Interviewer: What chemical problem does this site on the UPF0102 protein A2Y82_05275, from the Parcubacteria group, pose?

Designer: A binder must cover aromatic and aliphatic side chains on a helix while accommodating the amides and lysines around them. All outcomes and structures here are computed, not measured.

Interviewer: The target is: MVLSNYKKQVGSFGQNLAGQFLQKRNYKIIRENFAVKEGEIDIICEKDDQLIFVEVKTRLSENFGLPEEAVNDAKKEKIYIAALKYLEQEQINHDNFRFDCLAVLIDKVQKKATIRHYKNIINDYI

The starting 70-residue minibinder is: QEEEEEEEEKNEELFIEVLVEIESIIEENPDDNKRIRSKLKALFKKYSSLLTKHQKKIFRNFIKSVDPDQ

Co-folded model of the target and the binder:
């Protein structure tokens, strides 16, 4: 499907913008597109000795200003399981980590991207 | 630092314009993957010197995903 493949590439652009946003704010990018059978993590980064697992959500819309979708509980569980697998694979023994979401809003009319950073989106699993 | 940020913003605006042109090509040529792919290659040639390495990768990946025989 040509249109669905186009939307996947828009998502890749959005993730690249999210990575630049984090780097400008002194986050150190460690890994991108970490995937295991149980789930995946778009960006893994570090700041102030805290490990941060990031979900990136990208929208391309003519109607700028609509509320961003929250990360639902099923997605949160998959992200959490993937993060545990990453910690195991890298032999990381501390629990100083968090989960964030970056919402990338691309306005087709104004040709502008806006990024909103939501910190600590998964609190009850830790 | 201020000049670098302005160049990055202009480059982002440029690529968003490219994405809009890609969408128009898809919408104007329904079910004609051969024509879509041909127009995408021409668009890429037009903009490639202005795109970052990552933007070129995104664009090339999309062109590769358009199967002319479907």
């Amino acid at each position: 499907m040509v249109l669905s493949n186009y939307k996947k590439q828009v998502g890749s652009f959005g993730q690249n913008l999210a990575g630049q946003f984090l780097q400008k704010r002194n986050y150190k990018i460690i890994r991108e597109n970490f995937a295991v059978k149980e789930g995946e993590i778009d960006i893994i980064c570090e700041k102030d000795d805290q490990l941060i697992f990031v979900e990136v959500k990208t929208r391309l819309s003519e109607n700028f200003g609509l509320p961003e979708e929250a990360v639902n509980d099923a997605k949160k569980e998959k992200i959490y399981i993937a993060a545990l697998k990453y910690l195991e694979q890298e032999q990381i023994n501390h629990d100083n980590f968090r989960f964030d979401c970056l919402a990338v809003l691309i306005d087709k009319v104004q040709k502008k991207a806006t990024i909103r950073h939501y910190k600590n989106i998964i609190n009850d699993y830790i | 630092q201020e000049e670098e940020e302005e160049e990055e913003e202009k480059n982002e605006e440029l690529f968003i314009e490219v994405l809009v042109e890609i969408e128009s090509i898809i919408e104007e040529n329904p079910d004609d993957n051969k024509r879509i792919r041909s127009k995408l290659k021409a668009l890429f040639k037009k903009y490639s010197s202005l795109l970052t390495k990552h933007q070129k990768k995104i664009f090339r990946n999309f062109i590769k995903s358009v199967d002319p025989d479907q």

The first candidate mutates the binder's first helix, with I16Y. What happens?

Designer: I16 lies against target F13, I106, K111 and K112. The mutation brings a large predicted loss. Tyrosine keeps those neighbours, but the binder shifts and its E8 loses a salt bridge to target K24, suggesting the ring is too bulky.

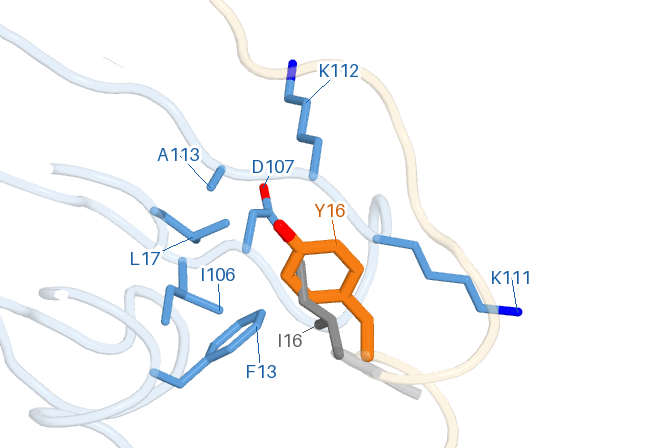
I16Y near target F13, I106 and K111, with the old side chain gray, the new orange and target residues blue. These views use one predicted model apiece and draw its polar contacts as dashes; a bond that most other predictions lack is treated as absent in the text.

Interviewer: What about E13K/F15L/L19S/F62R?

Designer: E13 touches target K111, F15 meets target F13, and L19 covers target V10 and F13 while its backbone hydrogen-bonds to target Y6. F62, on the third helix, spans target V2, N5, Y6 and Q9. Predicted affinity falls sharply. No reliable placement emerges, so lost nonpolar surface is only a possible cause.

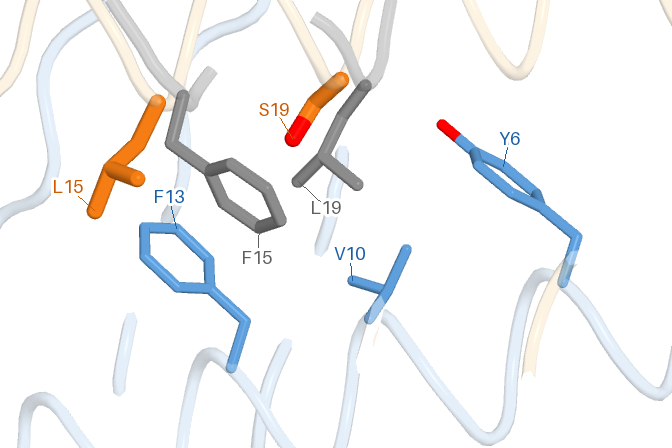
L19S and F15L, overlaid on the earlier pose, near target Y6, V10 and F13.

Interviewer: And L19Y alone?

Designer: It replaces that leucine over target V10 and F13, and badly underperforms in silico. The binding geometry becomes uncertain; perhaps a rigid ring cannot fit where leucine does.

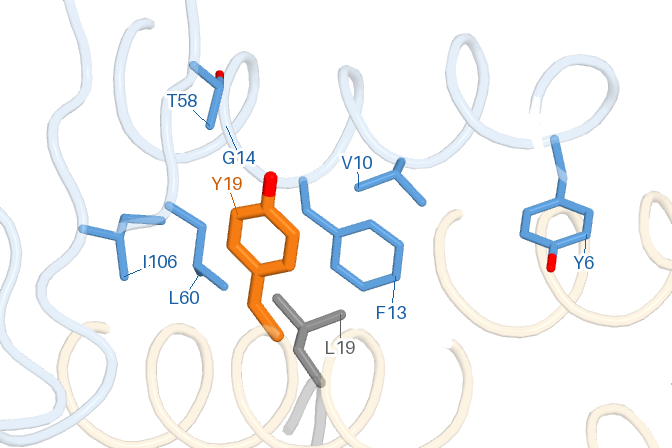
L19Y near target Y6, V10 and F13.

Interviewer: How does E8N/E13K/F15M/L19R fare?

Designer: The original residues supply the salt bridge to target K24 and contacts with target K111, V10 and F13. Computed binding goes far down, again without a dependable pose. Added positive charge may suit this lysine-bordered patch poorly, though no mutation is isolated.

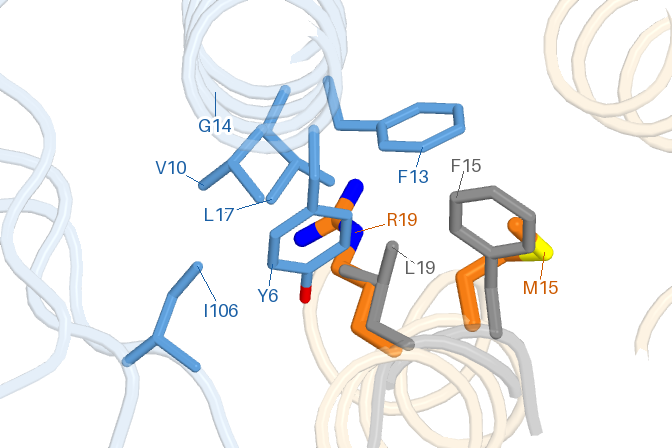
L19R and F15M near target V10, F13 and L17.

Interviewer: What does F62V do?

Designer: F62 stretches along the target helix from V2 to Q9. Valine yields a predicted gain and becomes the baseline. It touches only target Y6 and Q9, but binder I26 now reaches target L3, and binder N61 reaches target Q9. The smaller side chain probably lets its neighbours settle closer.

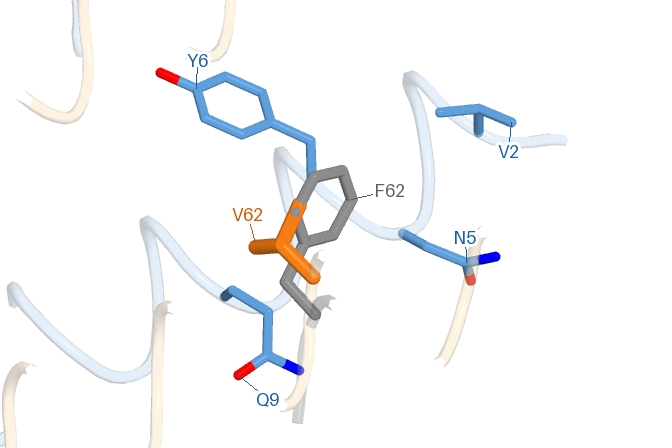
F62V near target V2, N5, Y6 and Q9.

Interviewer: And I22M?

Designer: I22 rests against target Y6. Predicted affinity is essentially unchanged, so the baseline stays. Methionine meets the same ring, apparently serving equally well.

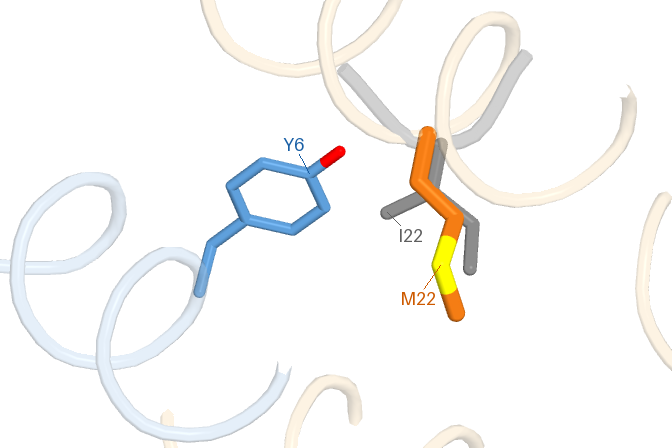
I22M beside target Y6.

Interviewer: What comes of V20I/D31G/I58L/V66A?

Designer: V20 touches target K108, I58 target Q9, S12 and F13, and V66 target V2; D31, in a loop, has no lasting partner. This candidate outperforms the baseline in silico, and all four mutations carry forward. I20 adds target K111, L58 keeps target Q9 and F13, and A66 keeps target V2. Binder L19 gains contact with target Y6 and V10, and binder E12 hydrogen-bonds to the target's A113 backbone. The fit may be snugger, but credit cannot be divided.

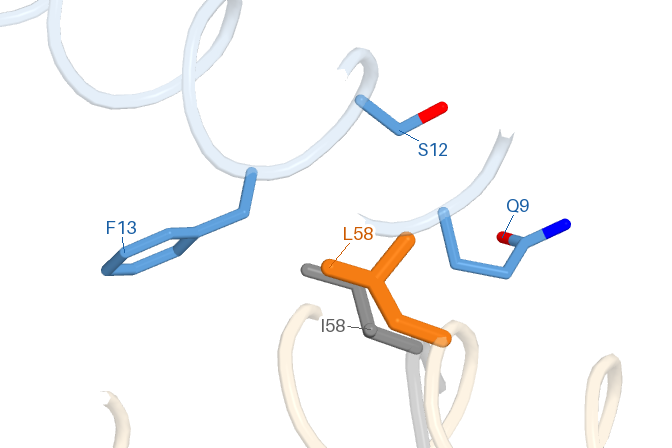
I58L near target Q9, S12 and F13.

Interviewer: Now E8M/E23L/I26V/A66D?

Designer: E8 and E23 pair with target K24 and K108, while I26 covers target V2, L3 and Y6, and A66 meets target V2. The set is predicted to destabilize the complex severely. The binder shifts, both salt bridges vanish, V26 only grazes the target and D66 loses contact. Charge pairing and nonpolar coverage probably both suffer.

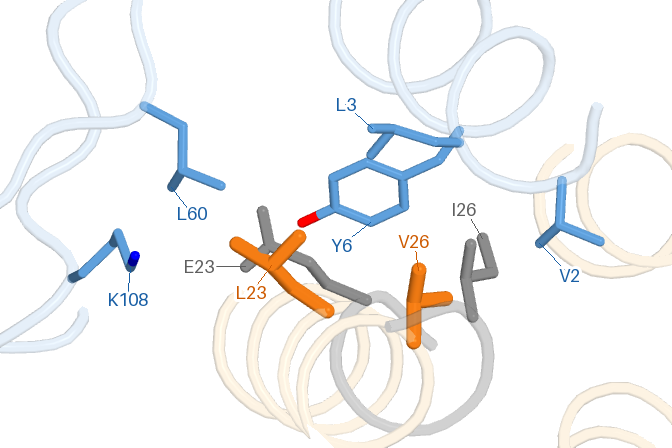
E23L and I26V near target V2, L3, Y6 and K108.

Interviewer: What about Q55I?

Designer: Q55 merely brushes target F13. The result is a large predicted loss. Isoleucine makes no stable contact, and binder I20, H54 and L58 lose target K111, N16 and F13, respectively. Q55's own slight contact does not explain that.

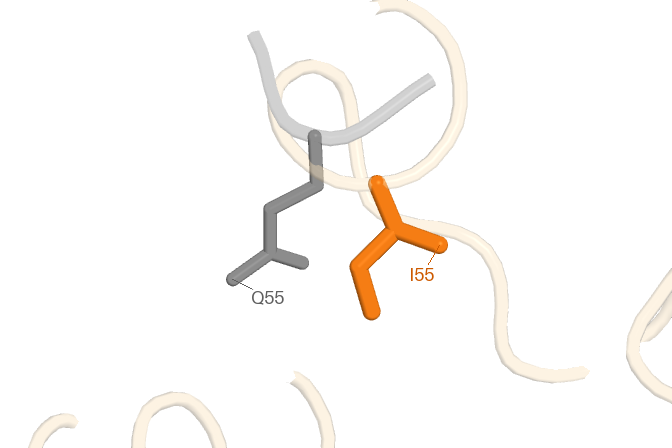
Q55I, with the old binder overlaid on the new pose and no target residue close enough to draw.

Interviewer: And F15T?

Designer: F15 sits against target F13. With threonine, predicted affinity falls steeply. T15 still reaches that ring, but binder L58 loses it and binder V62 loses target Y6. Phenylalanine's broad face may help seat both helices.

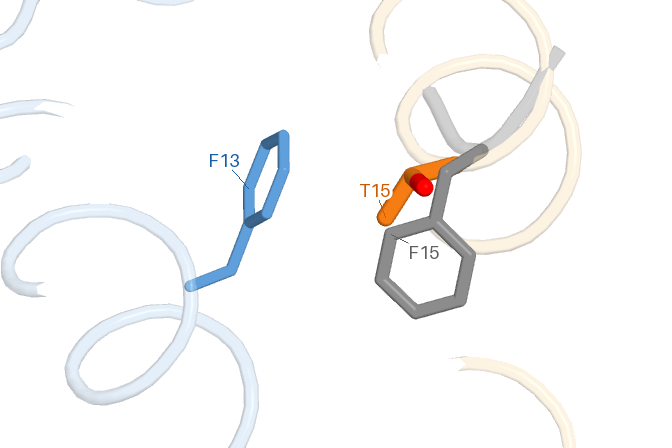
F15T beside target F13.

Interviewer: What happens with E12N?

Designer: E12 hydrogen-bonds to the target's A113 backbone. Computed binding goes up, making this the baseline. Asparagine instead touches target L17 and hydrogen-bonds to target Q20, which binder E8 now also contacts. A short, neutral amide plausibly sits beside leucine more comfortably than a charge does.

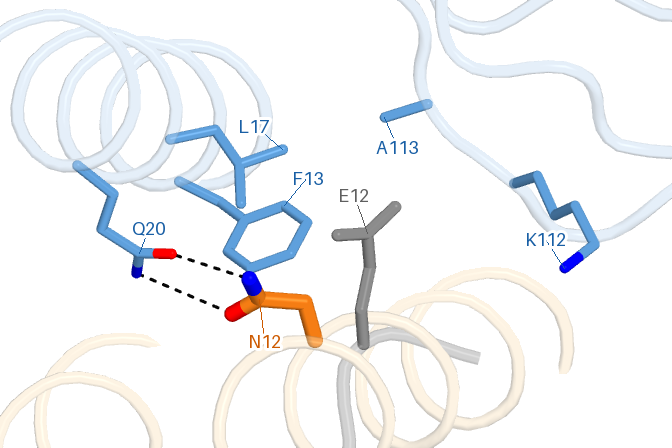
E12N near target L17, Q20 and A113.

Interviewer: How about L19I/E23M/N33G/S65N?

Designer: L19 covers target Y6, V10 and F13, and E23 meets target Y6 and K108. N33 skims target V2, and S65 touches target N5. The candidate underperforms heavily in silico. It docks differently, with I19 on target F13 and I106, M23 on target V10 and L60, and N65 on target M1. Losing the hold on target Y6 and K108 may be responsible.

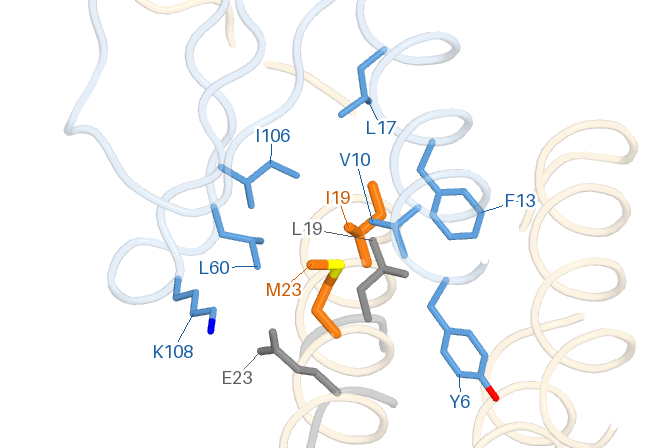
L19I and E23M near target Y6, V10, F13 and K108.

Interviewer: And V62S?

Designer: V62 contacts target Y6 and Q9. Serine gives a predicted loss. It scarcely reaches target N5 and Q9 and leaves Y6, suggesting that this position needs some nonpolar bulk, though less than phenylalanine's.

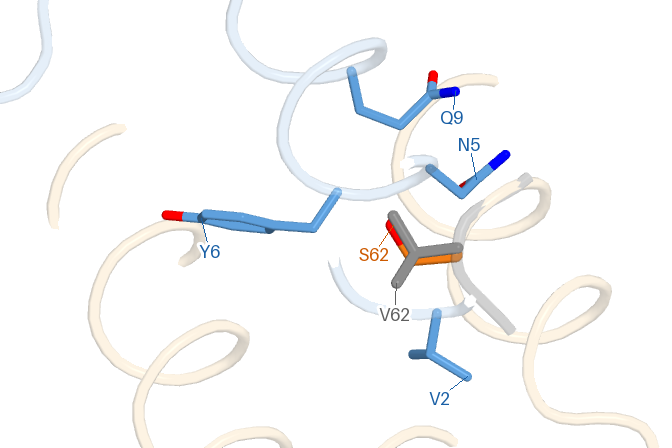
V62S near target N5, Y6 and Q9.

Interviewer: What does F15I do?

Designer: It replaces the ring facing target F13, and computed binding goes down sharply. The binder shifts, its I15 and I16 move to target L17, and the bridge to target K24 breaks. Like threonine, isoleucine branches near the backbone and probably cannot reproduce a flat aromatic surface.

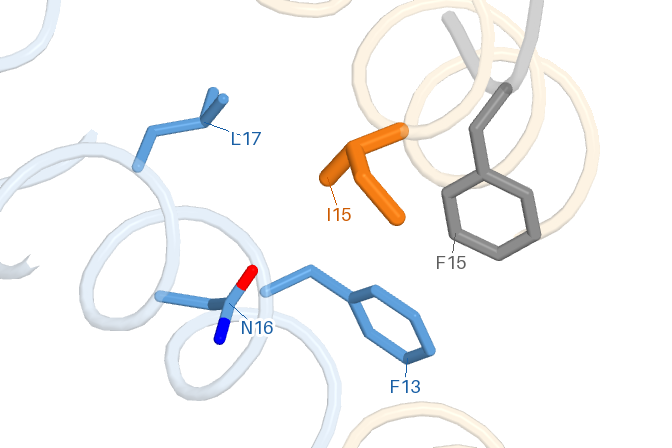
F15I near target F13 and L17.

Interviewer: What about N12D/L19W/E23D/S65R?

Designer: N12 hydrogen-bonds to target Q20, L19 covers target Y6, V10 and F13, E23 pairs with target K108, and S65 meets target N5. These mutations are predicted to destabilize the complex greatly. W19 spreads toward target T58, L60 and I106, D23 keeps its bridge, and R65 reaches target Q9. But D12 loses the hydrogen bond, and the binder shifts off target K24. Tryptophan may pry it out of position, though the effects are inseparable.

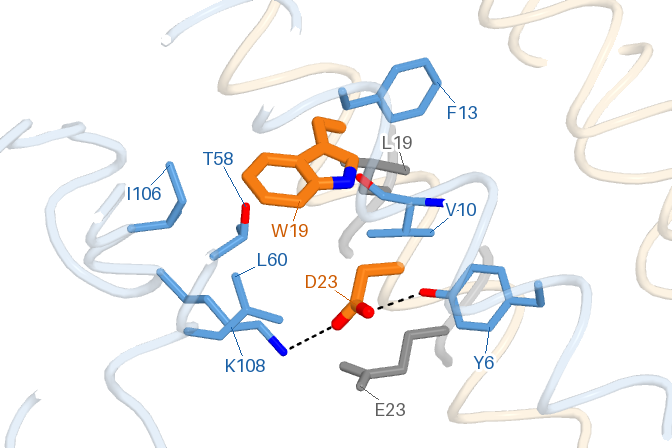
L19W and E23D near target V10, F13, L60 and K108.

Interviewer: And E13D/I20W/H54V/V62M?

Designer: E13 grazes target K111 and K112, I20 touches target K108 and K111, H54 meets target N16, and V62 meets target Y6 and Q9. Predicted affinity falls. D13 gains a salt bridge to target K112, W20 reaches target L60 and I106 but leaves K111, V54 nearly loses target N16, and M62 keeps valine's partners. The new contacts apparently fail to offset those given up.

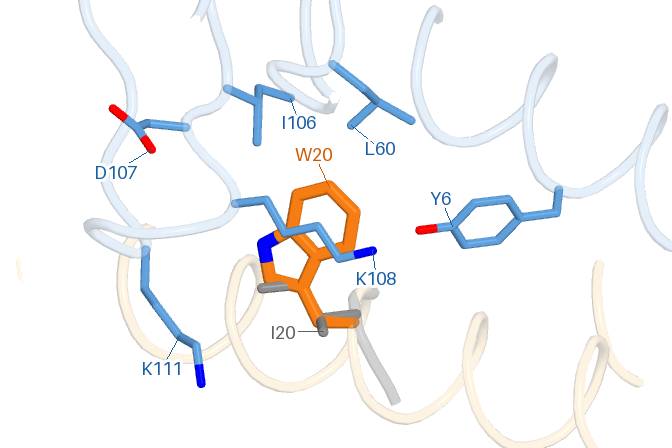
I20W near target L60, I106, K108 and K111.

Interviewer: Which design comes out best overall?

Designer: The one carrying E12N/V20I/D31G/I58L/F62V/V66A, with a large predicted gain over the start and a confidently modelled interface.

Its sequence is: QEEEEEEEEKNNELFIEVLIEIESIIEENPGDNKRIRSKLKALFKKYSSLLTKHQKKLFRNVIKSADPDQ

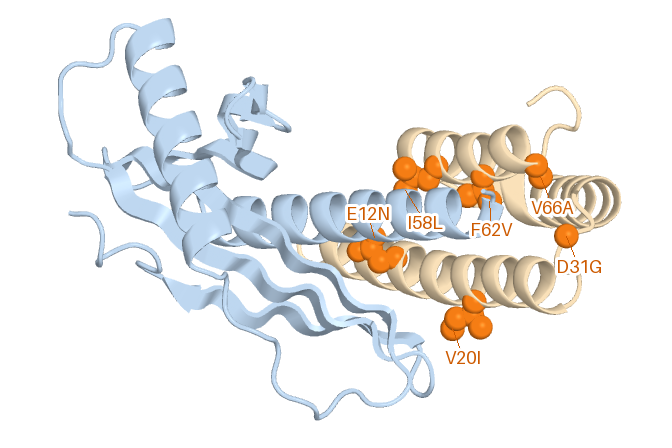
The final complex, with the target pale blue, the binder pale orange and side chains that differ from the start as orange spheres.

Interviewer: So what does this target want from a binder?

Designer: The predictions favor a closely fitted nonpolar core over target Y6, V10 and F13: phenylalanine at binder position 15, aliphatic residues at 16, 19, 20, 26 and 58, compact valine at 62, and isoleucine or methionine at 22. At the rim, they favor asparagine at 12 for target Q20 and keeping Q55. Glutamates at 8 and 23 pair with target K24 and K108, although neither is mutated alone. They disfavor tyrosine at 16 or 19, threonine or isoleucine at 15, serine at 62, and extra contacts that come at the cost of displacing the binder.